# Designing a nanobody against a PfkB family carbohydrate kinase

The target is a PfkB family carbohydrate kinase from Bacillales, possibly a single domain of it.

Target sequence: MTVIFDPNLRRKLWTEDKARRILTEQSGLADIVLPGVAEGEFLFGTSDIKEIGQSFLGLGANLAIVKLGAKGAHYFSGSENARVPGFKVERVIDPIGAGDAFAAGFITGLIENLPLKDAVVRANGFGAMVTLVKGDVEGLPERMELEQFIGQASFEDVQR

Starting nanobody, numbered sequentially: QVQLVESGGGLVQPGGSLRLSCAASGFTFGNGLYGWYRQAPGKQRELVARFIIGYGTDYADSVKGRFTISGDNAKNTVYLQMNSLKPEDTAVYYCNALAAITGDGYTIKEYWGQGTQVTVSS

Structure prediction before any mutation:
Amino acid sequence: MTVIFDPNLRRKLWTEDKARRILTEQSGLADIVLPGVAEGEFLFGTSDIKEIGQSFLGLGANLAIVKLGAKGAHYFSGSENARVPGFKVERVIDPIGAGDAFAAGFITGLIENLPLKDAVVRANGFGAMVTLVKGDVEGLPERMELEQFIGQASFEDVQR
Amino acid sequence: QVQLVESGGGLVQPGGSLRLSCAASGFTFGNGLYGWYRQAPGKQRELVARFIIGYGTDYADSVKGRFTISGDNAKNTVYLQMNSLKPEDTAVYYCNALAAITGDGYTIKEYWGQGTQVTVSS
Repeated sequence: MTVIFDPNLRRKLWTEDKARRILTEQSGLADIVLPGVAEGEFLFGTSDIKEIGQSFLGLGANLAIVKLGAKGAHYFSGSENARVPGFKVERVIDPIGAGDAFAAGFITGLIENLPLKDAVVRANGFGAMVTLVKGDVEGLPERMELEQFIGQASFEDVQR
Repeated sequence: QVQLVESGGGLVQPGGSLRLSCAASGFTFGNGLYGWYRQAPGKQRELVARFIIGYGTDYADSVKGRFTISGDNAKNTVYLQMNSLKPEDTAVYYCNALAAITGDGYTIKEYWGQGTQVTVSS
């Protein structure tokens, strides 16, 4: 079972000390972490993307994919790291759900056994696409469970 | 060159059914965001059904329980099954898709079909 954690800093819901403890613990338990730069800055005190990625690996993750918003993402593993360019969007209509769409794109890429870089390209694309439509992503169906991702269930469930 | 081509529209009596198809050439539906919109005379184009991979489907309230969006990746085609049709479903139905183009420049493009007419009338 692969554990994927997307830390999301919600300062208005948590004290800084509690948020730091929870995000650090959850990042150390995950196989794959999908942080933004803000979460890296909050946890590690740096905006250097390489330092952020390496710090998440130091917490125990096997793969850290640092989301860079419009600039794409930068992934870090024990064997490689690379910057993956973001997709150009003329105007963001609704930024809500971009992070969740990124995660969905990445997970589907892993299910399809895409090379890591290609899975991140898809994730960037889905994140960008969702910003171009009006919608309440919070009203969407439950996200695909990770156990289905590891191959115990069919992805075809989303088609009727 | 990307094209979306709708088919399956027509004239049907209230309570009837139609299945719309949207075939793509020049790109692949299977990993993205696609849907069906409709526009009745004198009205704004409105969302009917939308698929977002990893999340599932989103339907307009007026069609929930009657319409079903689906896809067939092998045929590179998406469908809209329309059951229990009503006169207010009369409209031109459009296929829509977003595609991530990874060539030089990394861009998102939106594509529309030319539409297929659905008329529900006694």

All structures and binding effects here come from computation, not measurement.

## Round 1: Position 106

We change the binder's tyrosine 106, in CDR3, to aspartate. The tyrosine rests against target Pro85, Phe87 and Val121, with a backbone hydrogen bond to Lys88. Where this substitution is made, predicted affinity plunges. No reliable pose emerges, probably because a small, charged group suits this nonpolar patch poorly.

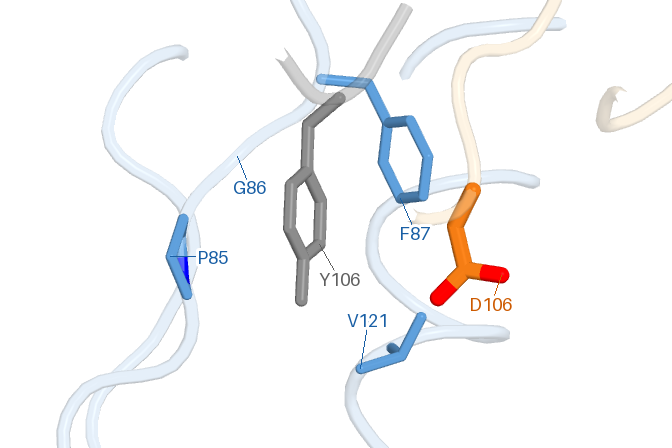
Tyrosine 106 (old, gray) to aspartate (new, orange), overlaid on the earlier pose beside target Pro85, Phe87 and Val121 (blue). These views use one predicted model apiece and draw its polar contacts as dashes; the discussion ignores those that don't recur across predictions.

## Round 2: Position 57

Binder threonine 57, in CDR2, grazes target Pro141, Val158 and Arg160, and becomes leucine. The way I see it, this is a predicted loss for binding. The variant cannot be placed with confidence, and such light contacts do not explain why.

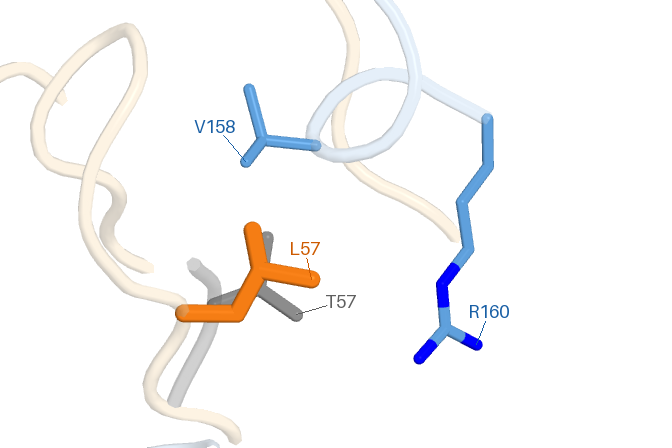
Threonine 57 to leucine, overlaid on the earlier pose near target Val158 and Arg160.

## Round 3: Positions 32 and 98

The binder takes glycine 32 to phenylalanine in CDR1 and leucine 98 to isoleucine in CDR3. The glycine brushes target Phe126, and the leucine lies against Met129. Next to the running best, this variant is predicted to bind far worse. Its pose is uncertain. A ring may not fit where glycine sat, but either substitution could be responsible.

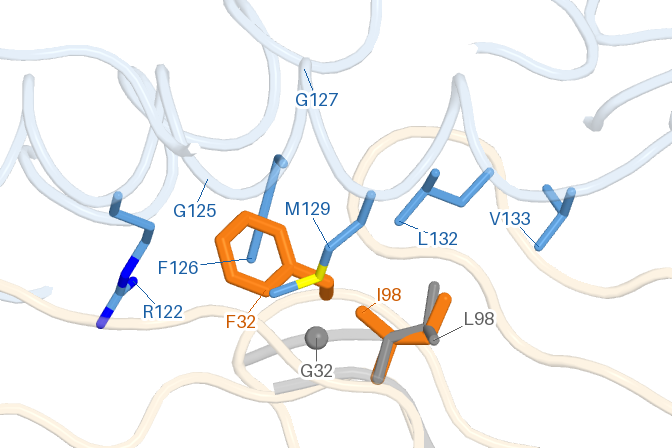
Glycine 32 to phenylalanine and leucine 98 to isoleucine, overlaid on the earlier pose near target Phe126 and Met129.

## Round 4: Position 106

Binder tyrosine 106, on the target's Pro85, Phe87 and Val121, now becomes tryptophan. What this produces is much weaker predicted binding. No dependable pose results. Aromatic character alone is apparently insufficient, and the double ring may be too bulky.

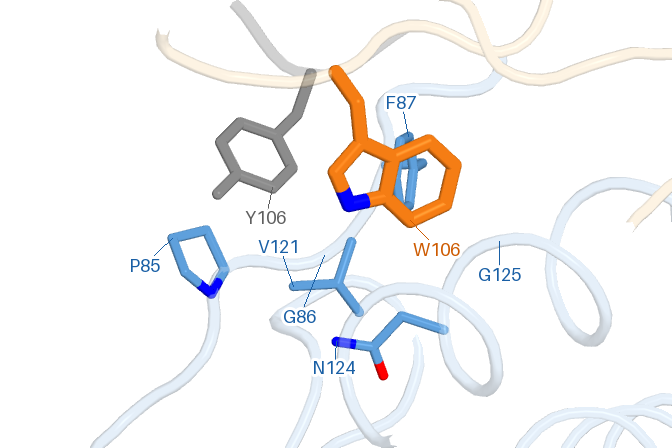
Tyrosine 106 to tryptophan, overlaid on the earlier pose by target Pro85, Phe87 and Val121.

## Round 5: Position 105

Binder glycine 105, in CDR3, skims target Lys88 and becomes phenylalanine. It seems that this variant binds far less strongly than the running best in the model. Its placement is unresolved. The loop may need glycine's flexibility to position the neighbouring Tyr106.

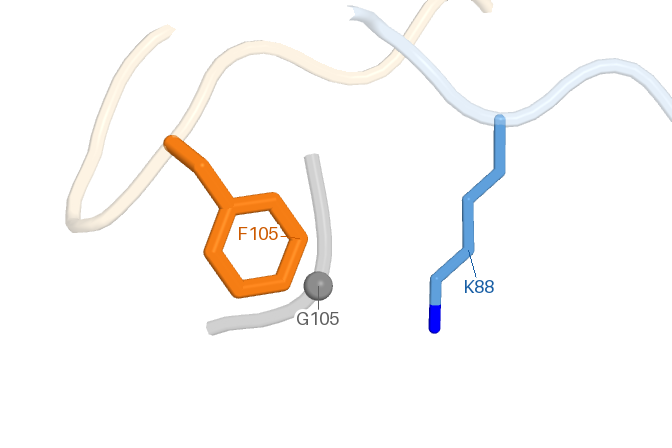
Glycine 105 to phenylalanine, overlaid on the earlier pose near target Lys88.

## Round 6: Position 52

We change the binder's isoleucine 52, in CDR2 and just reaching target Leu140, to leucine. Prediction places this variant far above the running best, so we carry it forward.

The pose shifts, and Leu52 settles against target Phe126. Binder Arg50 gains contact with target Val133 while binder Leu33 loses it, and binder Tyr55 reaches target Ala104. The two isomers differ in where they branch, so shape probably lets the loop seat better.

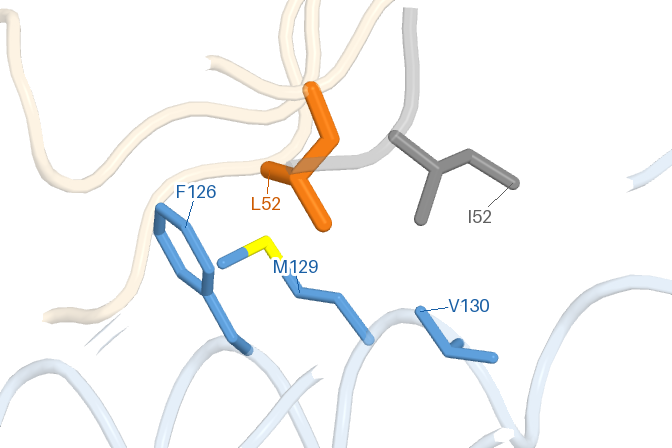
Isoleucine 52 to leucine, with the old binder overlaid on the new pose, by target Phe126, Met129 and Val130.

## Round 7: Position 100

Binder alanine 100, in CDR3, sits against target Phe87 and becomes aspartate. Where this substitution is made, computed affinity falls steeply. No trustworthy pose is found. Burying a carboxylate beside that ring would likely cost it water without supplying a partner.

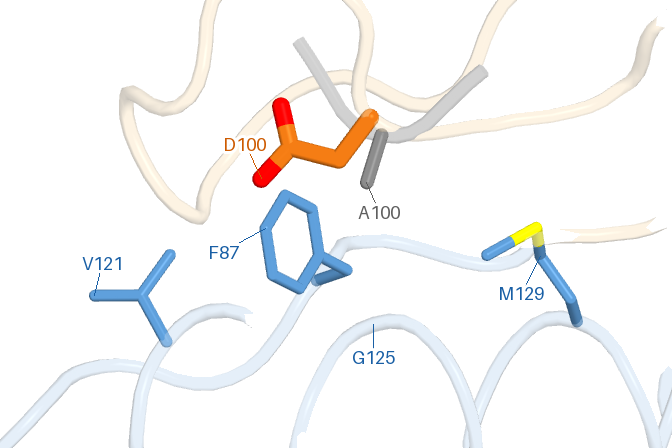
Alanine 100 to aspartate, overlaid on the earlier pose near target Phe87, Val121 and Met129.

## Round 8: Positions 58 and 59

In the binder's CDR2, we change aspartate 58 to histidine and tyrosine 59 to leucine. The aspartate grazes target Leu140, while the tyrosine has no lasting contact. As I read it, the pair is a predicted gain for binding, and both join the running best.

Neither new residue touches the target consistently, so contacts do not explain the gain, and neither can take the credit alone.

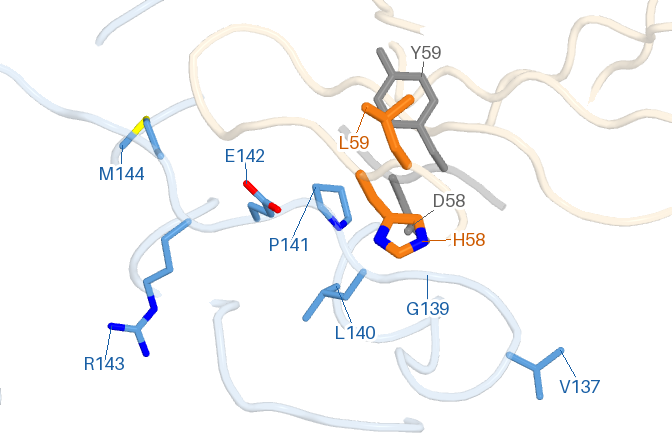
Aspartate 58 to histidine and tyrosine 59 to leucine, with target Leu140, Pro141 and Glu142.

## Round 9: Positions 102 and 108

The binder's CDR3 takes threonine 102 to asparagine and isoleucine 108 to leucine. Both old residues touch target Phe87, and the isoleucine also meets Ala128, Met129 and Leu132. Next to the running best, this variant is expected to bind far worse. Its pose is unreliable. Both substitutions remove a branch near the backbone, which may spoil the fit around Phe87, though their effects cannot be separated.

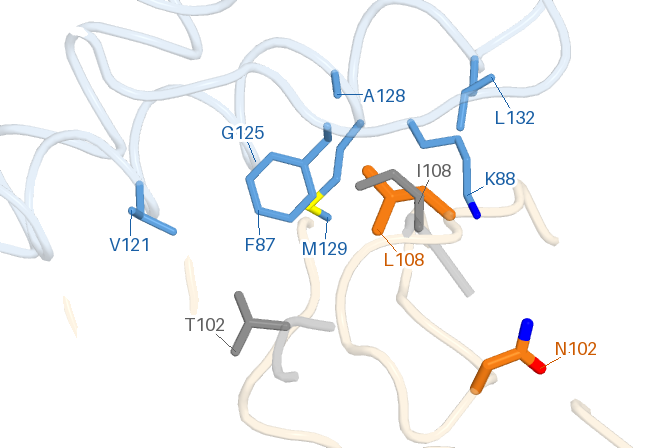
Threonine 102 to asparagine and isoleucine 108 to leucine, with target Phe87, Ala128, Met129 and Leu132.

## Round 10: Positions 30 and 33

In the binder's CDR1, we change glycine 30 to asparagine and leucine 33 to isoleucine. The glycine's backbone hydrogen-bonds to target Arg122, and the leucine leans on Met129. What the pair produces is much weaker modelled binding.

Asn30 bonds to target Glu112 instead, Ile33 touches Met129 and Val130, and binder Arg50 gains a bond to the target's Lys134 backbone. However, binder Ile53 leaves target Phe126, and binder Asn73 loses its bond to Glu112. The losses apparently outweigh the gains.

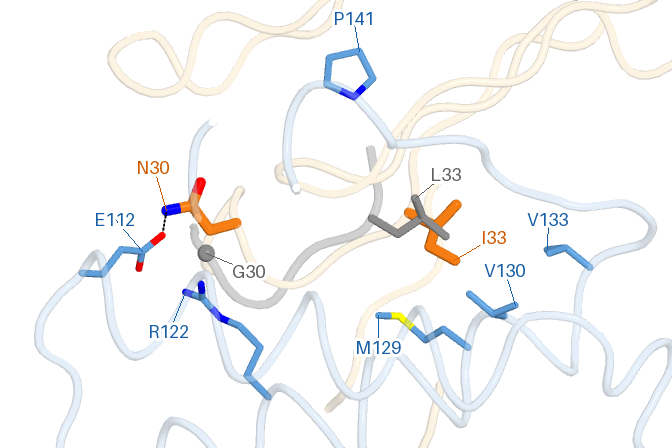
Glycine 30 to asparagine and leucine 33 to isoleucine, with target Glu112, Arg122, Met129 and Val130.

## Round 11: Positions 50 and 106

The binder takes arginine 50 to lysine in CDR2 and tyrosine 106 to arginine. Arg50 touches target Val133, while Tyr106 covers Pro85, Phe87 and Val121. This variant seems, by prediction, to bind far less strongly than the running best.

Lys50 merely brushes target Glu138. Arg106 keeps the backbone bond to target Lys88 and touches Pro85, Gly86 and Phe87, but not Val121. Lost packing at either position could contribute.

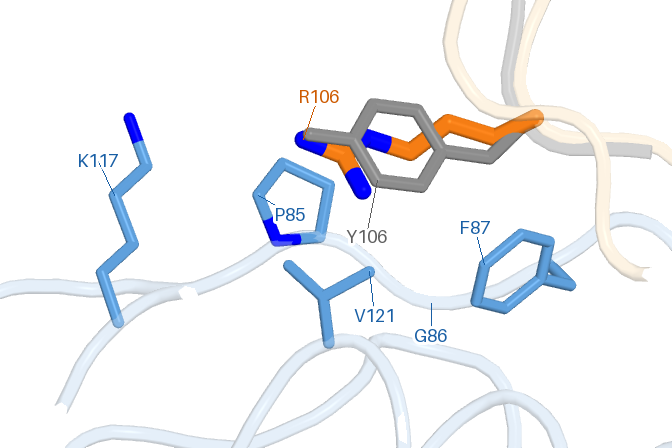
Tyrosine 106 to arginine, with target Pro85, Gly86, Phe87 and Val121.

## Round 12: Position 52

Binder leucine 52, resting on target Phe126, returns to isoleucine. The calculation places this variant below the running best. Ile52 holds no stable contact, supporting the inference that leucine's shape is what reaches Phe126.

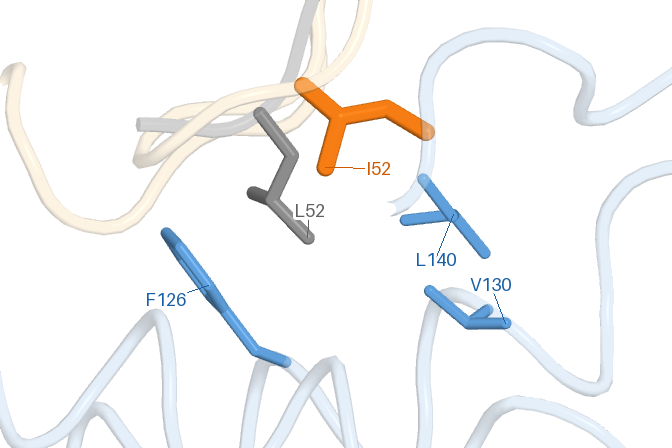
Leucine 52 to isoleucine, with target Phe126, Val130 and Leu140.

## Round 13: Positions 31 and 106

We change the binder's asparagine 31, in CDR1, to phenylalanine and tyrosine 106 to phenylalanine. Asn31 hydrogen-bonds to target Arg122, and Tyr106 occupies the Pro85, Phe87 and Val121 patch. Where both substitutions are made, predicted affinity slips.

Phe106 keeps the tyrosine's contacts. Phe31 lies against target Arg122, Gly125, Phe126 and Met129 but gives up the hydrogen bond. That trade may be the cost, although the missing tyrosine hydroxyl could also matter.

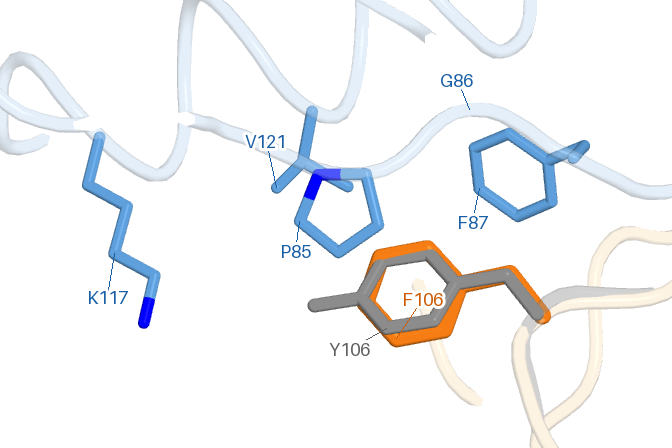
Tyrosine 106 to phenylalanine, with target Pro85, Phe87 and Val121.

## Round 14: Positions 55 and 98

The binder takes tyrosine 55 to threonine in CDR2 and leucine 98 to isoleucine. Tyr55 lies along target Asp100, Ala101 and Ala104, and Leu98 meets Met129. To my eye, this is a computed loss for binding.

Ile98 retains Met129, whereas Thr55 touches target Ala104 and Leu140 but misses Asp100 and Ala101. Losing the ring is a plausible cause, though it is not isolated.

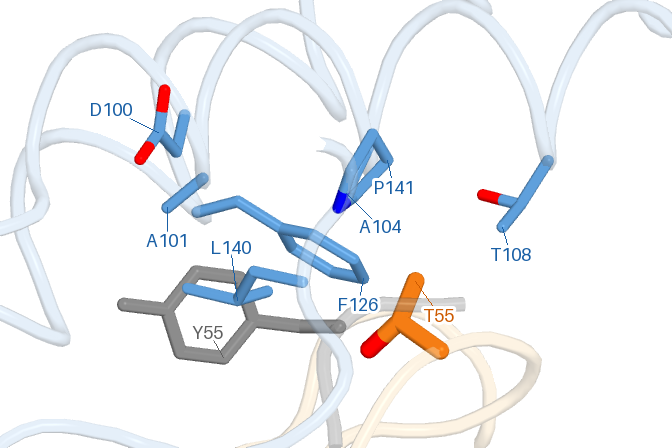
Tyrosine 55 to threonine, with target Asp100, Ala101, Ala104 and Leu140.

## Round 15: Position 100

Binder alanine 100, against target Phe87, now becomes leucine. Next to the running best, this variant is predicted to bind better, and we keep it.

Leu100 holds Phe87 and extends to target Arg122, Gly125 and Met129, while binder Tyr106 adds target Gly86. Given the aspartate result, this space appears to favor uncharged, hydrophobic bulk.

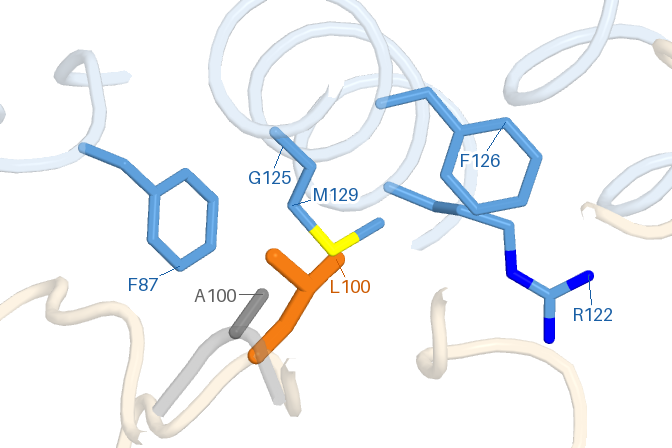
Alanine 100 to leucine, with target Phe87, Arg122, Gly125 and Met129.

## Round 16: Position 28

Binder threonine 28, in CDR1, lightly touches target Arg122 and becomes glutamate. What this produces is essentially unaltered predicted binding, so the running best stands.

Glu28 sits near the like-charged target Glu112, and binder Arg50 loses contact with target Val137. Neither seems costly, perhaps because position 28 is peripheral.

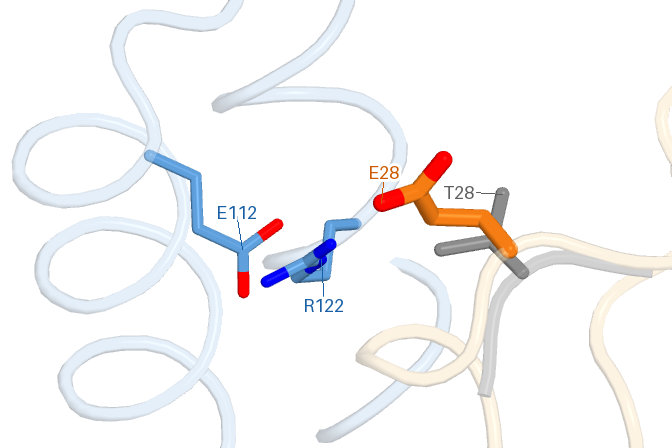
Threonine 28 to glutamate, with target Glu112 and Arg122.

## Round 17: Positions 55 and 106

We change the binder's tyrosine 55 to leucine and tyrosine 106 to valine. Tyr55 touches target Asp100, Ala101, Ala104, Val130 and Val137. Tyr106 spans target Pro85 to Phe87 and bonds to Lys88. It seems that this variant's modelled binding is far weaker than the running best's.

Leu55 trades Val130 and Val137 for target Leu140 and Pro141, and Val106 keeps only Phe87. Binder Arg50 and Thr102 also lose target Val137 and Phe87, respectively. Smaller side chains probably cannot replace both rings.

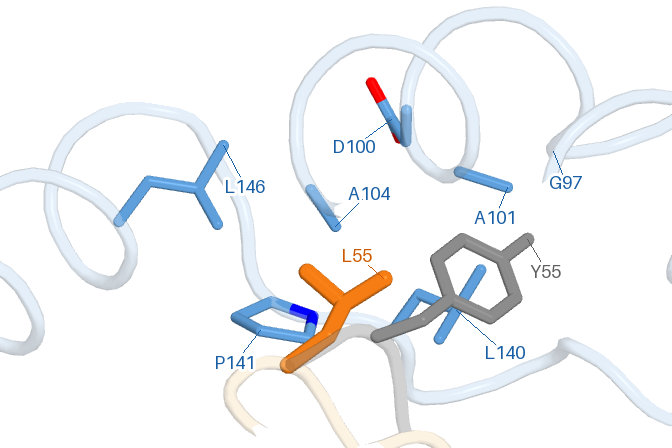
Tyrosine 55 to leucine, with target Asp100, Ala101, Ala104, Leu140 and Pro141.

## What this target wants

The best design overall comes from round 15 and is predicted to bind far better than the start. It carries isoleucine 52 to leucine, aspartate 58 to histidine, tyrosine 59 to leucine and alanine 100 to leucine.

Final sequence: QVQLVESGGGLVQPGGSLRLSCAASGFTFGNGLYGWYRQAPGKQRELVARFLIGYGTHLADSVKGRFTISGDNAKNTVYLQMNSLKPEDTAVYYCNALALITGDGYTIKEYWGQGTQVTVSS

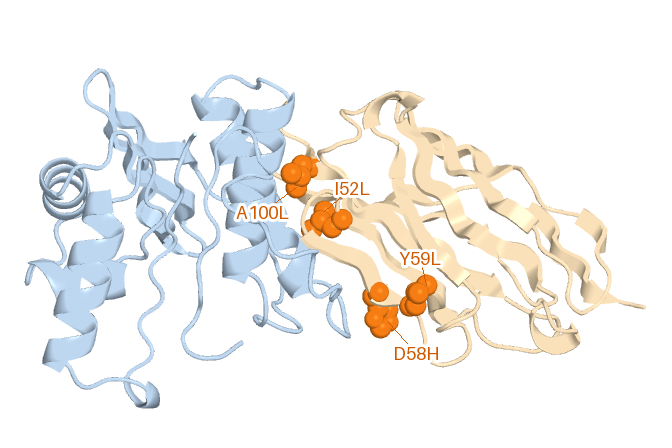
The final complex, with the target pale blue, the binder pale orange and the changed side chains as orange spheres.

The predictions favor close-fitting, largely nonpolar cover of the target's Phe87, Phe126 and Met129. In CDR3, that means leucine at 100, with Thr102, Tyr106 and Ile108 kept around target Phe87. In CDR2, they favor leucine at 52 beside Ile53 on target Phe126, Tyr55 along the helix bearing target Ala104, and Arg50 against target Val133. Binder Leu33 meets target Met129.

Hydrogen bonds complete the modelled interface: binder Gly30 and Asn31 to target Arg122, Asn73 to target Glu112, and Arg50, Thr57 and Tyr106 to the target backbone at Lys134, Glu138 and Lys88, respectively.

The predictions argue against aspartate at binder positions 100 or 106, tryptophan at 106, phenylalanine at 105 and leucine at 57. Replacing Gly32 or shrinking Tyr55 also looks risky, though both were tried only alongside other substitutions.